# Designing an antibody against an anti-sigma factor antagonist

The target is an anti-sigma factor antagonist from the Bacteroidota/Chlorobiota group.

Target sequence: MHNPSVMSFSVEPLNAETVVIRVGKALDFRNAAEFKAICQEQVQNGVRNFILDFSETGILDSTGLGAIFSLYRQVSPRNGQVVFASVSRPVQVVVQLTRTYKVFRQFPTVEAAQEALQQT

Starting antibody Fv, numbered sequentially along each chain: VH: QVQLVQSGAEVKKPGSSVKVSCRASGGTLDNYLISWVRQAPGQGLEWMGGISLIYGTTHYAQKFQGRVTITADASTSTAYMELSSLRSEDTAVYYCARALILKIRGYILGIGSLAYWGQGTLVTVSS VL: AIRMTQSPSSVSASVGDRVTITCRASQSSSNLLAWYQQKPGKAPKLLIYSASTLQSGVPSRFSGSGSGTDFTLTISSLQPEDFATYYCQQYYNRKFTFGPGTKVDIK

Predicted starting complex, target first:
């Protein structure tokens, strides 16, 4: 089922406390542990705000959502945030069905998310 | 390995528009900004805006908002910068450039500095 | 908008000299600052990113330091090929602002 050309996660530091994680094609049981490890490394380096870019993402399952909630629990005590950017139609269906929108703010673009995080 | 090749020099009249192309090849092309930077004769570097080559998402410097349009054609790995209502002070060399990326085990790290530059395109605006 | 300044605007120096160029941002850049070298008629070349990290292929006589608002590029022993203009650039929060440049002339 995997496309051999599927890219790894991308990390882009925006500032000392904020990164953008480009999720790529999928966040699911196959790569959720890798996502958690990457995010944990960022948290240990002082990052507490995460913008998750879903613009290319076609698959999000319960294991992937669990990894996102694990990240949320790590950063919330430090007044950190996890927000979604450019949520694709397939991911939006999952977000709506699971009511994940009640926990994670969504923005149409990474730029909009970045501006919202800087204002606070 | 990463190459950015720009279209040739242009001479334009005031009030017209110019469209410069930037074709990216080599390396991993699928996720980072192509920026446009200009330099008037004897002047410094001025960032104009950028586009994600794959996603088409644009960002503009406030100075150029409304006069510059940056587009991309993912099928040809080409970005375009169009500057309208040209004036003599728009005479400059126009560069495209791509942000530095680093491949790390398990992920790609995007560095916002501009590691790869096109050869530049001279645009001369004269009557 | 973030303003960037550089000092000095120009310098004349001899081969072997230590040259120091400073860059100041009007707001904190953290360490998200780059240095570029530009020779006449050529595109800029990235020297340093993340304030102090040397780009691959750049000679070790170049170094960068600083964080926040104040940054320094140092050429420890100036060579004839170092005649160029040097630019700093902030890329904090995807806001890309270049400094005005420092011209280094070799006597």
């Amino acid at each position: 089922m995997h496309n051999p050309s599927v890219m790894s996660f991308s990390v882009e530091p925006l500032n000392a406390e904020t990164v953008v994680i480009r999720v790529g094609k999928a966040l699911d049981f196959r790569n959720a542990a890798e996502f958690k490890a990457i995010c944990q490394e960022q948290v240990q380096n002082g990052v507490r705000n995460f913008i998750l870019d879903f613009s290319e993402t076609g698959i999000l399952d319960s294991t992937g959502l669990g990894a996102i909630f694990s990240l949320y629990r790590q950063v919330s005590p430090r007044n950190g945030q996890v927000v979604f950017a450019s949520v694709s139609r397939p991911v939006q269906v999952v977000v709506q069905l699971t009511r994940t929108y009640k926990v994670f703010r969504q923005f149409p673009t990474v730029e909009a998310a970045q501006e919202a995080l800087q204002q606070t | 390995q990463v190459q950015l090749v720009q279209s040739g020099a242009e001479v334009k009249k005031p009030g017209s528009s110019v469209k410069v192309s930037c074709r990216a090849s080599g390396g991993t092309l699928d996720n980072y900004l192509i920026s446009w930077v200009r330099q008037a004769p004897g002047q410094g570097l001025e960032w104009m805006g950028g586009i994600s080559l794959i996603y088409g998402t644009t960002h503009y410097a406030q100075k150029f908002q409304g006069r510059v349009t940056i587009t991309a054609d993912a099928s040809t790995s080409t970005a375009y910068m169009e500057l309208s209502s040209l004036r003599s002070e728009d005479t400059a060399v126009y560069y495209c450039a791509r942000a530095l990326i680093l491949k790390i085990r398990g992920y790609i790290l995007g560095i916002g500095s501009l590691a790869y530059w096109g050869q530049g395109t001279l645009v001369t605006v004269s009557s | 908008a973030i303003r960037m300044t550089q000092s000095p605007s120009s310098v004349s120096a001899s081969v072997g000299d230590r040259v120091t160029i400073t860059c100041r941002a009007s707001q904190s850049s953290s360490n998200l600052l780059a240095w570029y070298q530009q020779k006449p008629g050529k595109a800029p070349k990235l020297l340093i990113y993340s304030a102090s990290t040397l780009q691959s292929g750049v000679p070790s006589r170049f170094s960068g330091s600083g964080s926040g608002t104040d940054f320094t590029l140092t050429i420890s022993s100036l060579q004839p090929e170092d005649f160029a203009t040097y630019y700093c650039q902030q890329y904090y929060n995807r806001k890309f602002t270049f400094g005005p440049g420092t011209k280094v002339d070799i006597k």

All structures and binding outcomes here are predictions from computed models, not measurements.

## CDR-H3 and the target's strand

What does heavy G110S + light R94H do? Heavy G110 pairs backbone to backbone with target V11, while light R94 rests against L14 and forms salt bridges with E12 and E111. Predicted affinity is lower. The variant cannot be placed reliably, perhaps because histidine lacks arginine's reach and dependable charge.

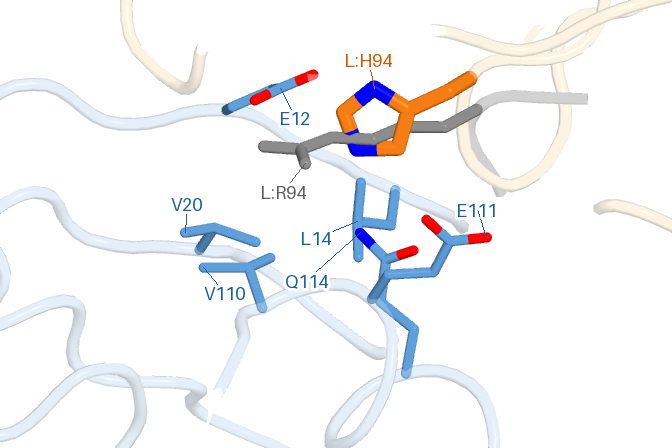
Light R94H near target E12, L14 and E111, with the old side chain gray, the new orange and the target blue. Throughout, dashed lines are the polar contacts of just the one model drawn; some don't hold up in repeat predictions, and the text doesn't count them.

How does heavy N31S + L109P fare? Heavy N31 hydrogen-bonds to target S10, and L109 lies against V11 and P13. Predicted affinity is far lower, with no trustworthy pose. Proline may distort the backbone that pairs with the target's strand.

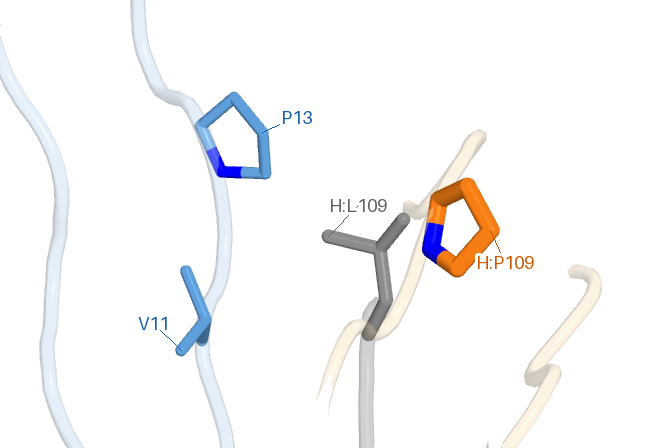
Heavy L109P, overlaid on the earlier pose, beside target V11 and P13.

What about heavy L109Y + G110H, replacing the leucine against target V11 and P13 and the glycine paired with V11? Predicted affinity is lower. The pose is uncertain, so contacts cannot say why; the two rings may fit poorly in this particular setting.

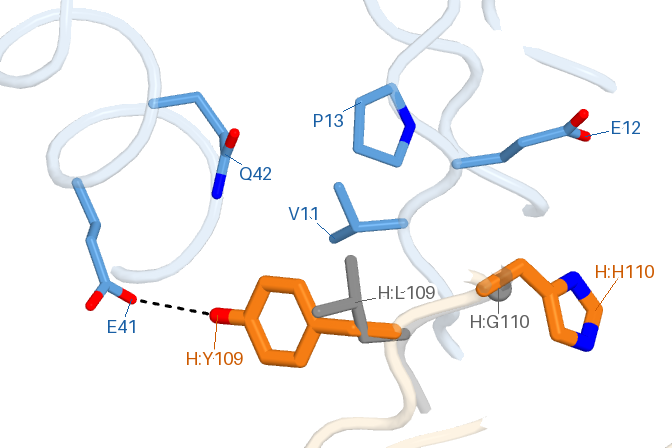
Heavy L109Y + G110H near target V11, E12, P13 and E41.

Heavy L109W + light K95Y changes that same leucine and a lysine with no steady target contact. What follows? Predicted affinity falls sharply, and no dependable pose emerges. Tryptophan may be too large here, or the tyrosine may disturb CDR-L3.

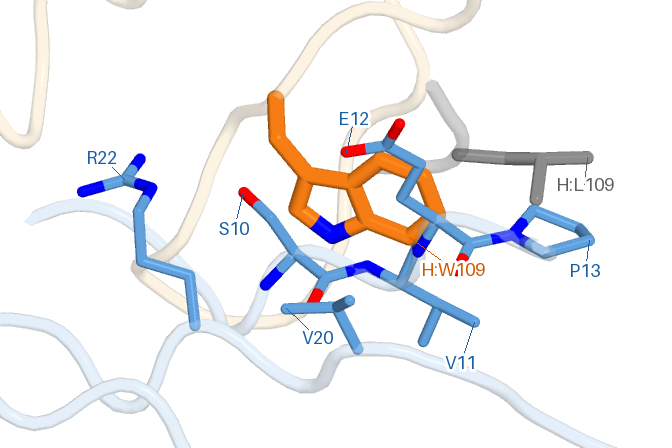
Heavy L109W, overlaid on the earlier pose, near target V11 and P13.

## Around the target's glutamates

What comes of heavy T57R + H59R in CDR-H2? Heavy T57 grazes target E111, while H59 leans on it and hydrogen-bonds to it. Predicted affinity is higher, making this the running best. Heavy R57 only brushes target S86, and R59 brushes E111 and Q114. These contacts do not explain the gain, though positive charge may suit the acidic surroundings.

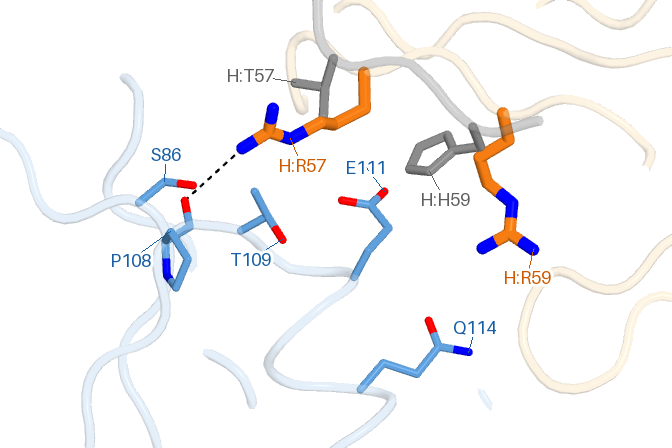
Heavy T57R + H59R near target S86, E111 and Q114.

Next, what does heavy G56D + light R94Y bring? The glycine has no steady partner; the arginine bridges target E12 and E111. Predicted affinity is much lower, and the pose is unreliable. Removing a positive charge and adding a negative one probably both work against this acidic surface.

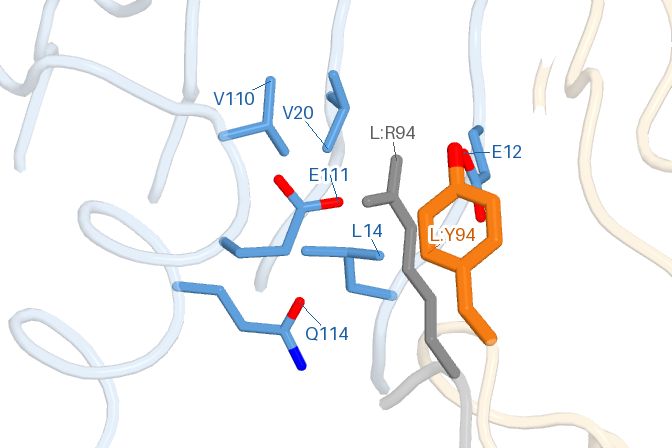
Light R94Y, overlaid on the earlier pose, near target E12, L14 and E111.

Where does heavy Y55F + heavy Y107D + light N93S lead? Heavy Y55 currently lacks steady contact, while Y107 lies against target F9, V11 and I38 and hydrogen-bonds to E41. Light N93 pairs with the L14 backbone and hydrogen-bonds to N15, Q114 and Q118. Predicted affinity drops steeply, leaving no credible pose. Aspartate may be repelled by target E34 and E41, and serine may fall short of asparagine's partners.

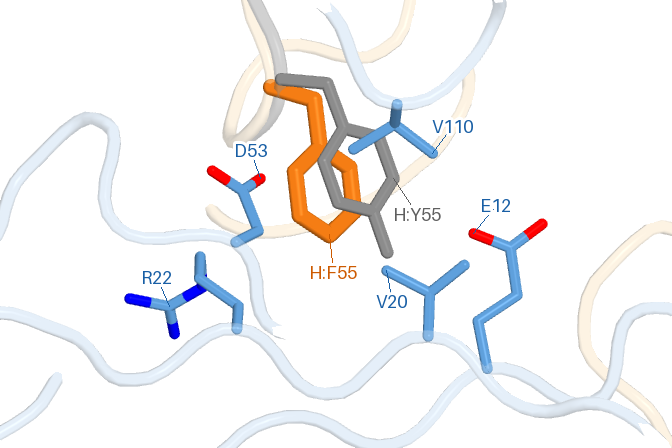
Heavy Y55F, overlaid on the earlier pose, near target E12, R22 and D53.

Does heavy N31Y + R57T matter? Heavy N31 now hydrogen-bonds to target R22, and R57 grazes S86. Predicted affinity is about unchanged, so the running best stays. Neither new residue makes steady contact. This hints that heavy R59 supplied most of the earlier gain, although the accompanying N31Y clouds the comparison.

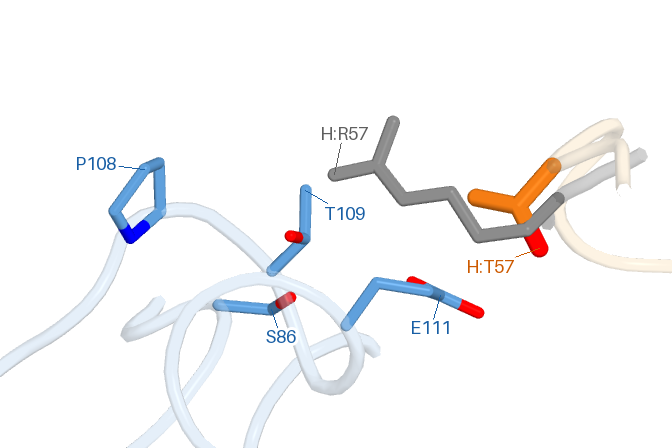
Heavy R57T near target S86, P108, T109 and E111.

## CDR-L3 and the heavy-chain rim

How does the interface respond to heavy D30F + light N93L? Heavy D30 just reaches target N3 and P4; light N93 hydrogen-bonds to L14, N15, Q114 and Q118. The variant has far lower predicted affinity and no reliable placement. Leucine's side chain cannot hydrogen-bond, a plausible handicap on this polar patch.

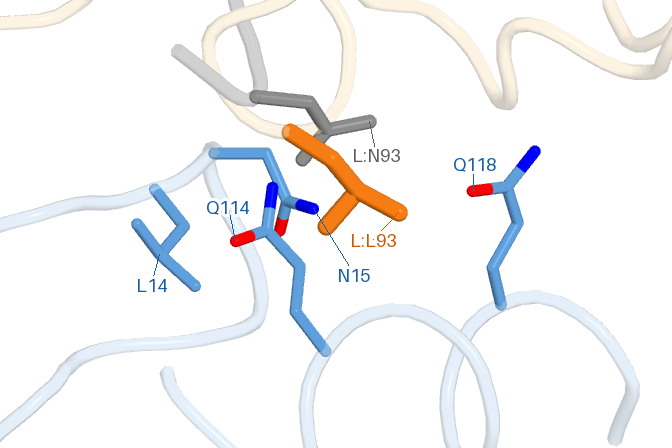
Light N93L near target L14, N15, Q114 and Q118.

And light R94Y + F96I, changing the arginine that bridges target E12 and E111 and a phenylalanine without steady contact? Predicted affinity is far lower, with an uncertain pose. The lost salt bridges are a likely cause, although R94Y is not tested alone.

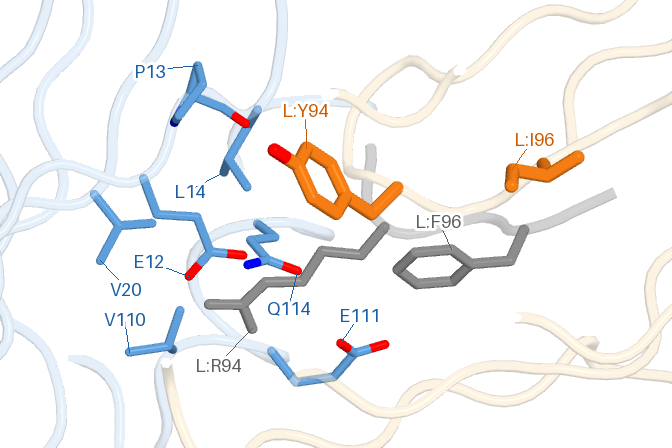
Light R94Y + F96I near target E12, P13, L14 and E111.

What happens with heavy R57Y + R105Y, where the arginines only skim target S86 and E34, respectively? Predicted affinity falls a long way, and the pose is doubtful. Such faint contacts explain little. Since R57T was tolerated, suspicion falls on tyrosine's bulk or the charge lost near target E34.

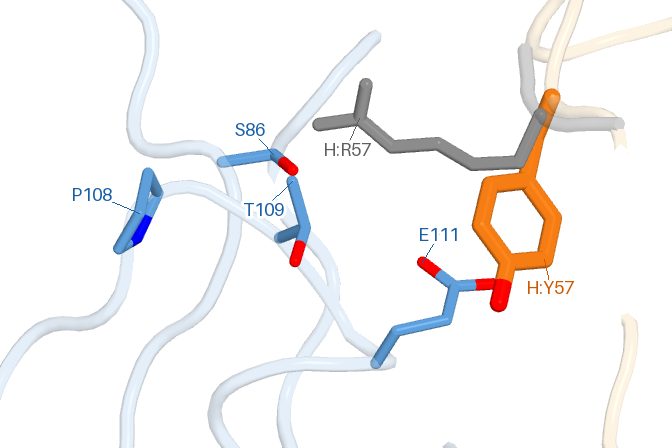
Heavy R57Y, overlaid on the earlier pose, near target S86 and E111.

## The strand and its neighboring helix

What does heavy S52R + G110H yield? Heavy S52 has no steady contact, and G110 pairs with the target V11 backbone. Predicted affinity is higher, and this becomes the running best. Heavy R52 forms a salt bridge with target E12, while H110 keeps the backbone pairing and rests against E12. Both may help, and glycine is evidently not required here.

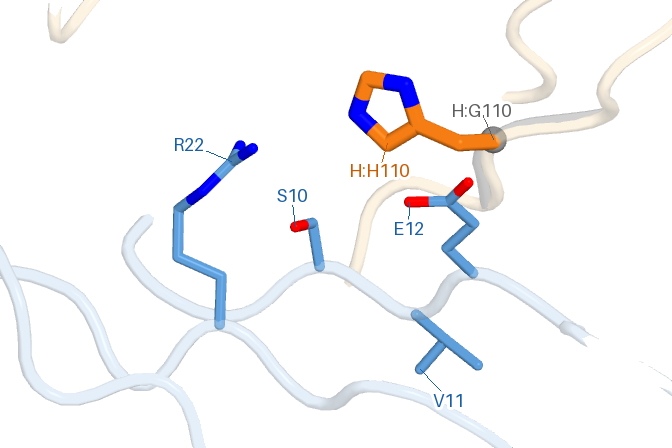
Heavy G110H near target S10, V11, E12 and R22.

How about heavy R57M + heavy I108P + light R94Y? Heavy R57 now bridges target D53 and hydrogen-bonds to S55, heavy I108 pairs with the F9 and V11 backbone, and light R94 bridges E12 and E111. Predicted affinity is much lower, without a believable pose. Proline lacks the backbone NH needed for strand pairing, and losing the arginines probably compounds the damage.

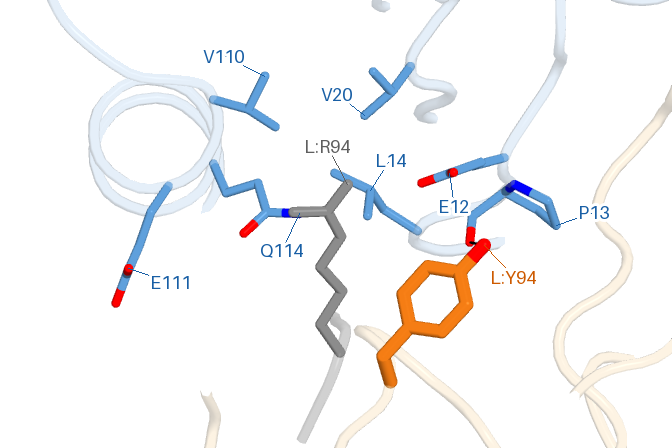
Light R94Y near target E12, L14 and E111.

Heavy Y32G + Y107W replaces a tyrosine now without steady contact and the one touching target F9, V11, I38 and E41. What results? Predicted affinity drops sharply, and placement is unreliable. Tryptophan may crowd the space between strand and helix, or glycine may loosen CDR-H1.

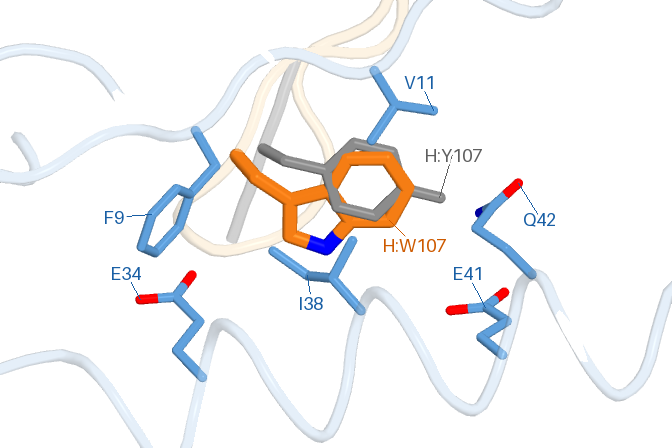
Heavy Y107W near target F9, V11, I38 and E41.

What follows from heavy Y107N + I108V + L109Y? Heavy Y107 touches target F9, V11, I38 and E41, I108 pairs with the F9 and V11 backbone, and L109 meets V11 and P13. Predicted affinity is far higher, giving a new running best.

Heavy N107 lies against target F9 and I38 and hydrogen-bonds to E34 and the F9 backbone. Heavy V108 preserves the pairing and touches S10, while Y109 covers V11 and takes over the hydrogen bond to E41. Elsewhere, heavy R105 bridges target E34, heavy H110 hydrogen-bonds to S10, light S30 meets A16, and light L32 leaves N15. Heavy L109Y + G110H lowered predicted affinity earlier, so the smaller residue at 107 may make room for Y109, though no mutation is isolated.

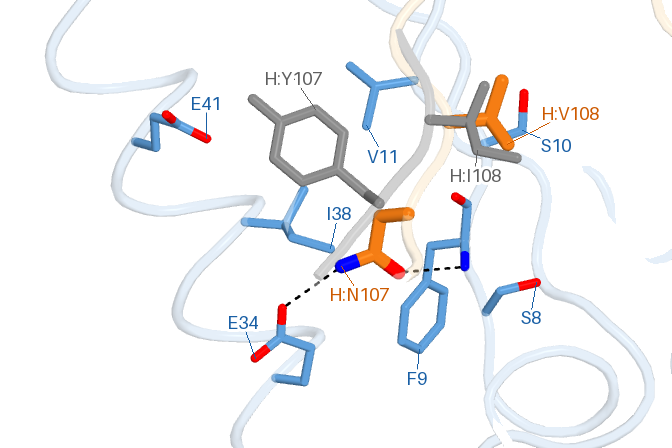
Heavy Y107N + I108V near target F9, S10, V11, E34 and I38.

## The light chain along target E12 to A16

What does light L32A + Y91T do, given that L32 rests on target P13 and Y91 hydrogen-bonds to E12? Predicted affinity is far lower. Neither smaller residue keeps steady contact, and the pose shifts. Heavy Y109 loses target E41, light S30 loses A16, and light N93 loses its pairing with L14. The original side chains probably help orient the whole antibody.

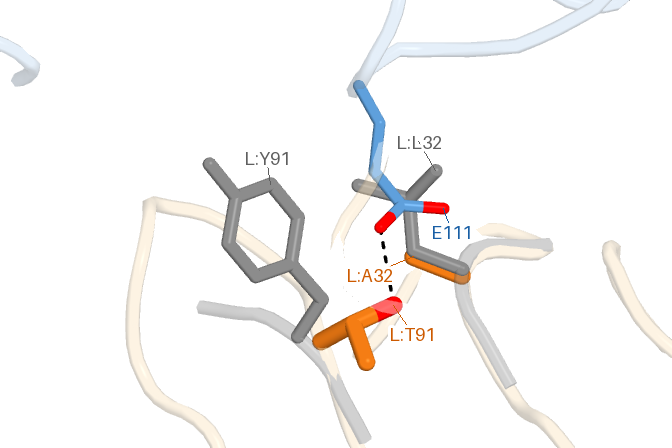
Light L32A + Y91T, with the old binder overlaid on the new pose and target E111 drawn.

How does heavy L100I + light Y92N compare? Heavy L100 has no steady contact, while light Y92 lies against target N15. Predicted affinity falls steeply, with no dependable pose. Losing the ring may matter, or isoleucine may reshape the base of CDR-H3.

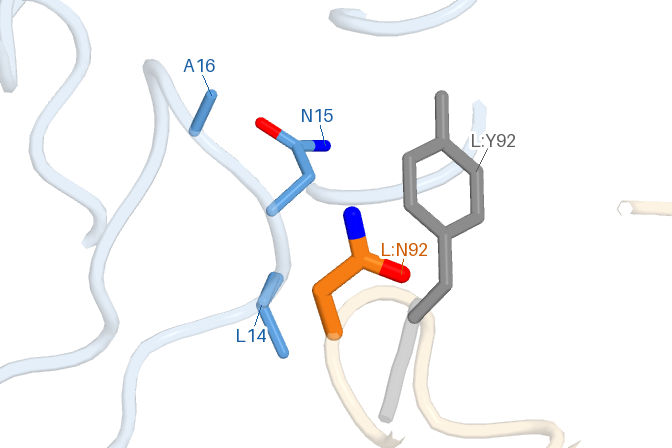
Light Y92N, overlaid on the earlier pose, near target L14, N15 and A16.

## What this target wants

The best design carries heavy S52R + T57R + H59R + Y107N + I108V + L109Y + G110H, with the light chain unchanged. Its modelled interface is confident, and its predicted affinity is far higher than the start's.

Its sequence: VH: QVQLVQSGAEVKKPGSSVKVSCRASGGTLDNYLISWVRQAPGQGLEWMGGIRLIYGRTRYAQKFQGRVTITADASTSTAYMELSSLRSEDTAVYYCARALILKIRGNVYHIGSLAYWGQGTLVTVSS VL: AIRMTQSPSSVSASVGDRVTITCRASQSSSNLLAWYQQKPGKAPKLLIYSASTLQSGVPSRFSGSGSGTDFTLTISSLQPEDFATYYCQQYYNRKFTFGPGTKVDIK

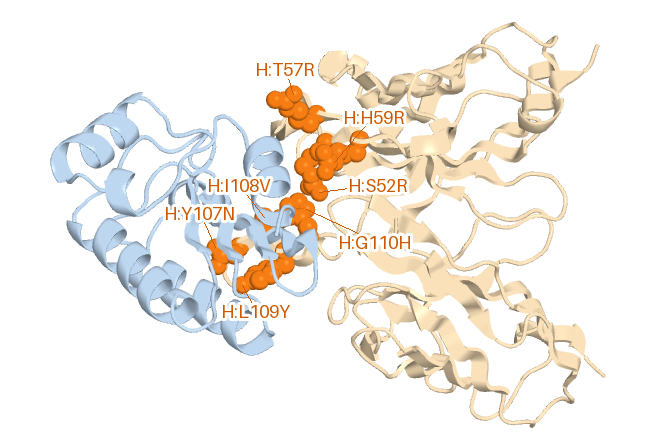
The final complex, with the target pale blue, the binder pale orange and the changed side chains as orange spheres.

The predictions favor a CDR-H3 that pairs with the target's strand at F9 and V11 through heavy V108 and H110. Beside them, a small polar residue at heavy 107 and tyrosine at 109 work together, reaching target E34 and E41.

They also favor arginines facing the glutamates: heavy R52 at E12, heavy R57 at E111, heavy R105 at E34, and light R94 at E12 and E111. On the light chain, they favor keeping N93 for its hydrogen bonds, Y91 for target E12, and the bulk of L32 and Y92 against P13 and N15.

The models argue against proline at heavy 108 or 109, tryptophan at heavy 107 or 109, added negative charge near the glutamates, and replacing light R94 or N93. Because every variant combines mutations, these preferences are inferences, and a residue disfavored in one setting may suit another.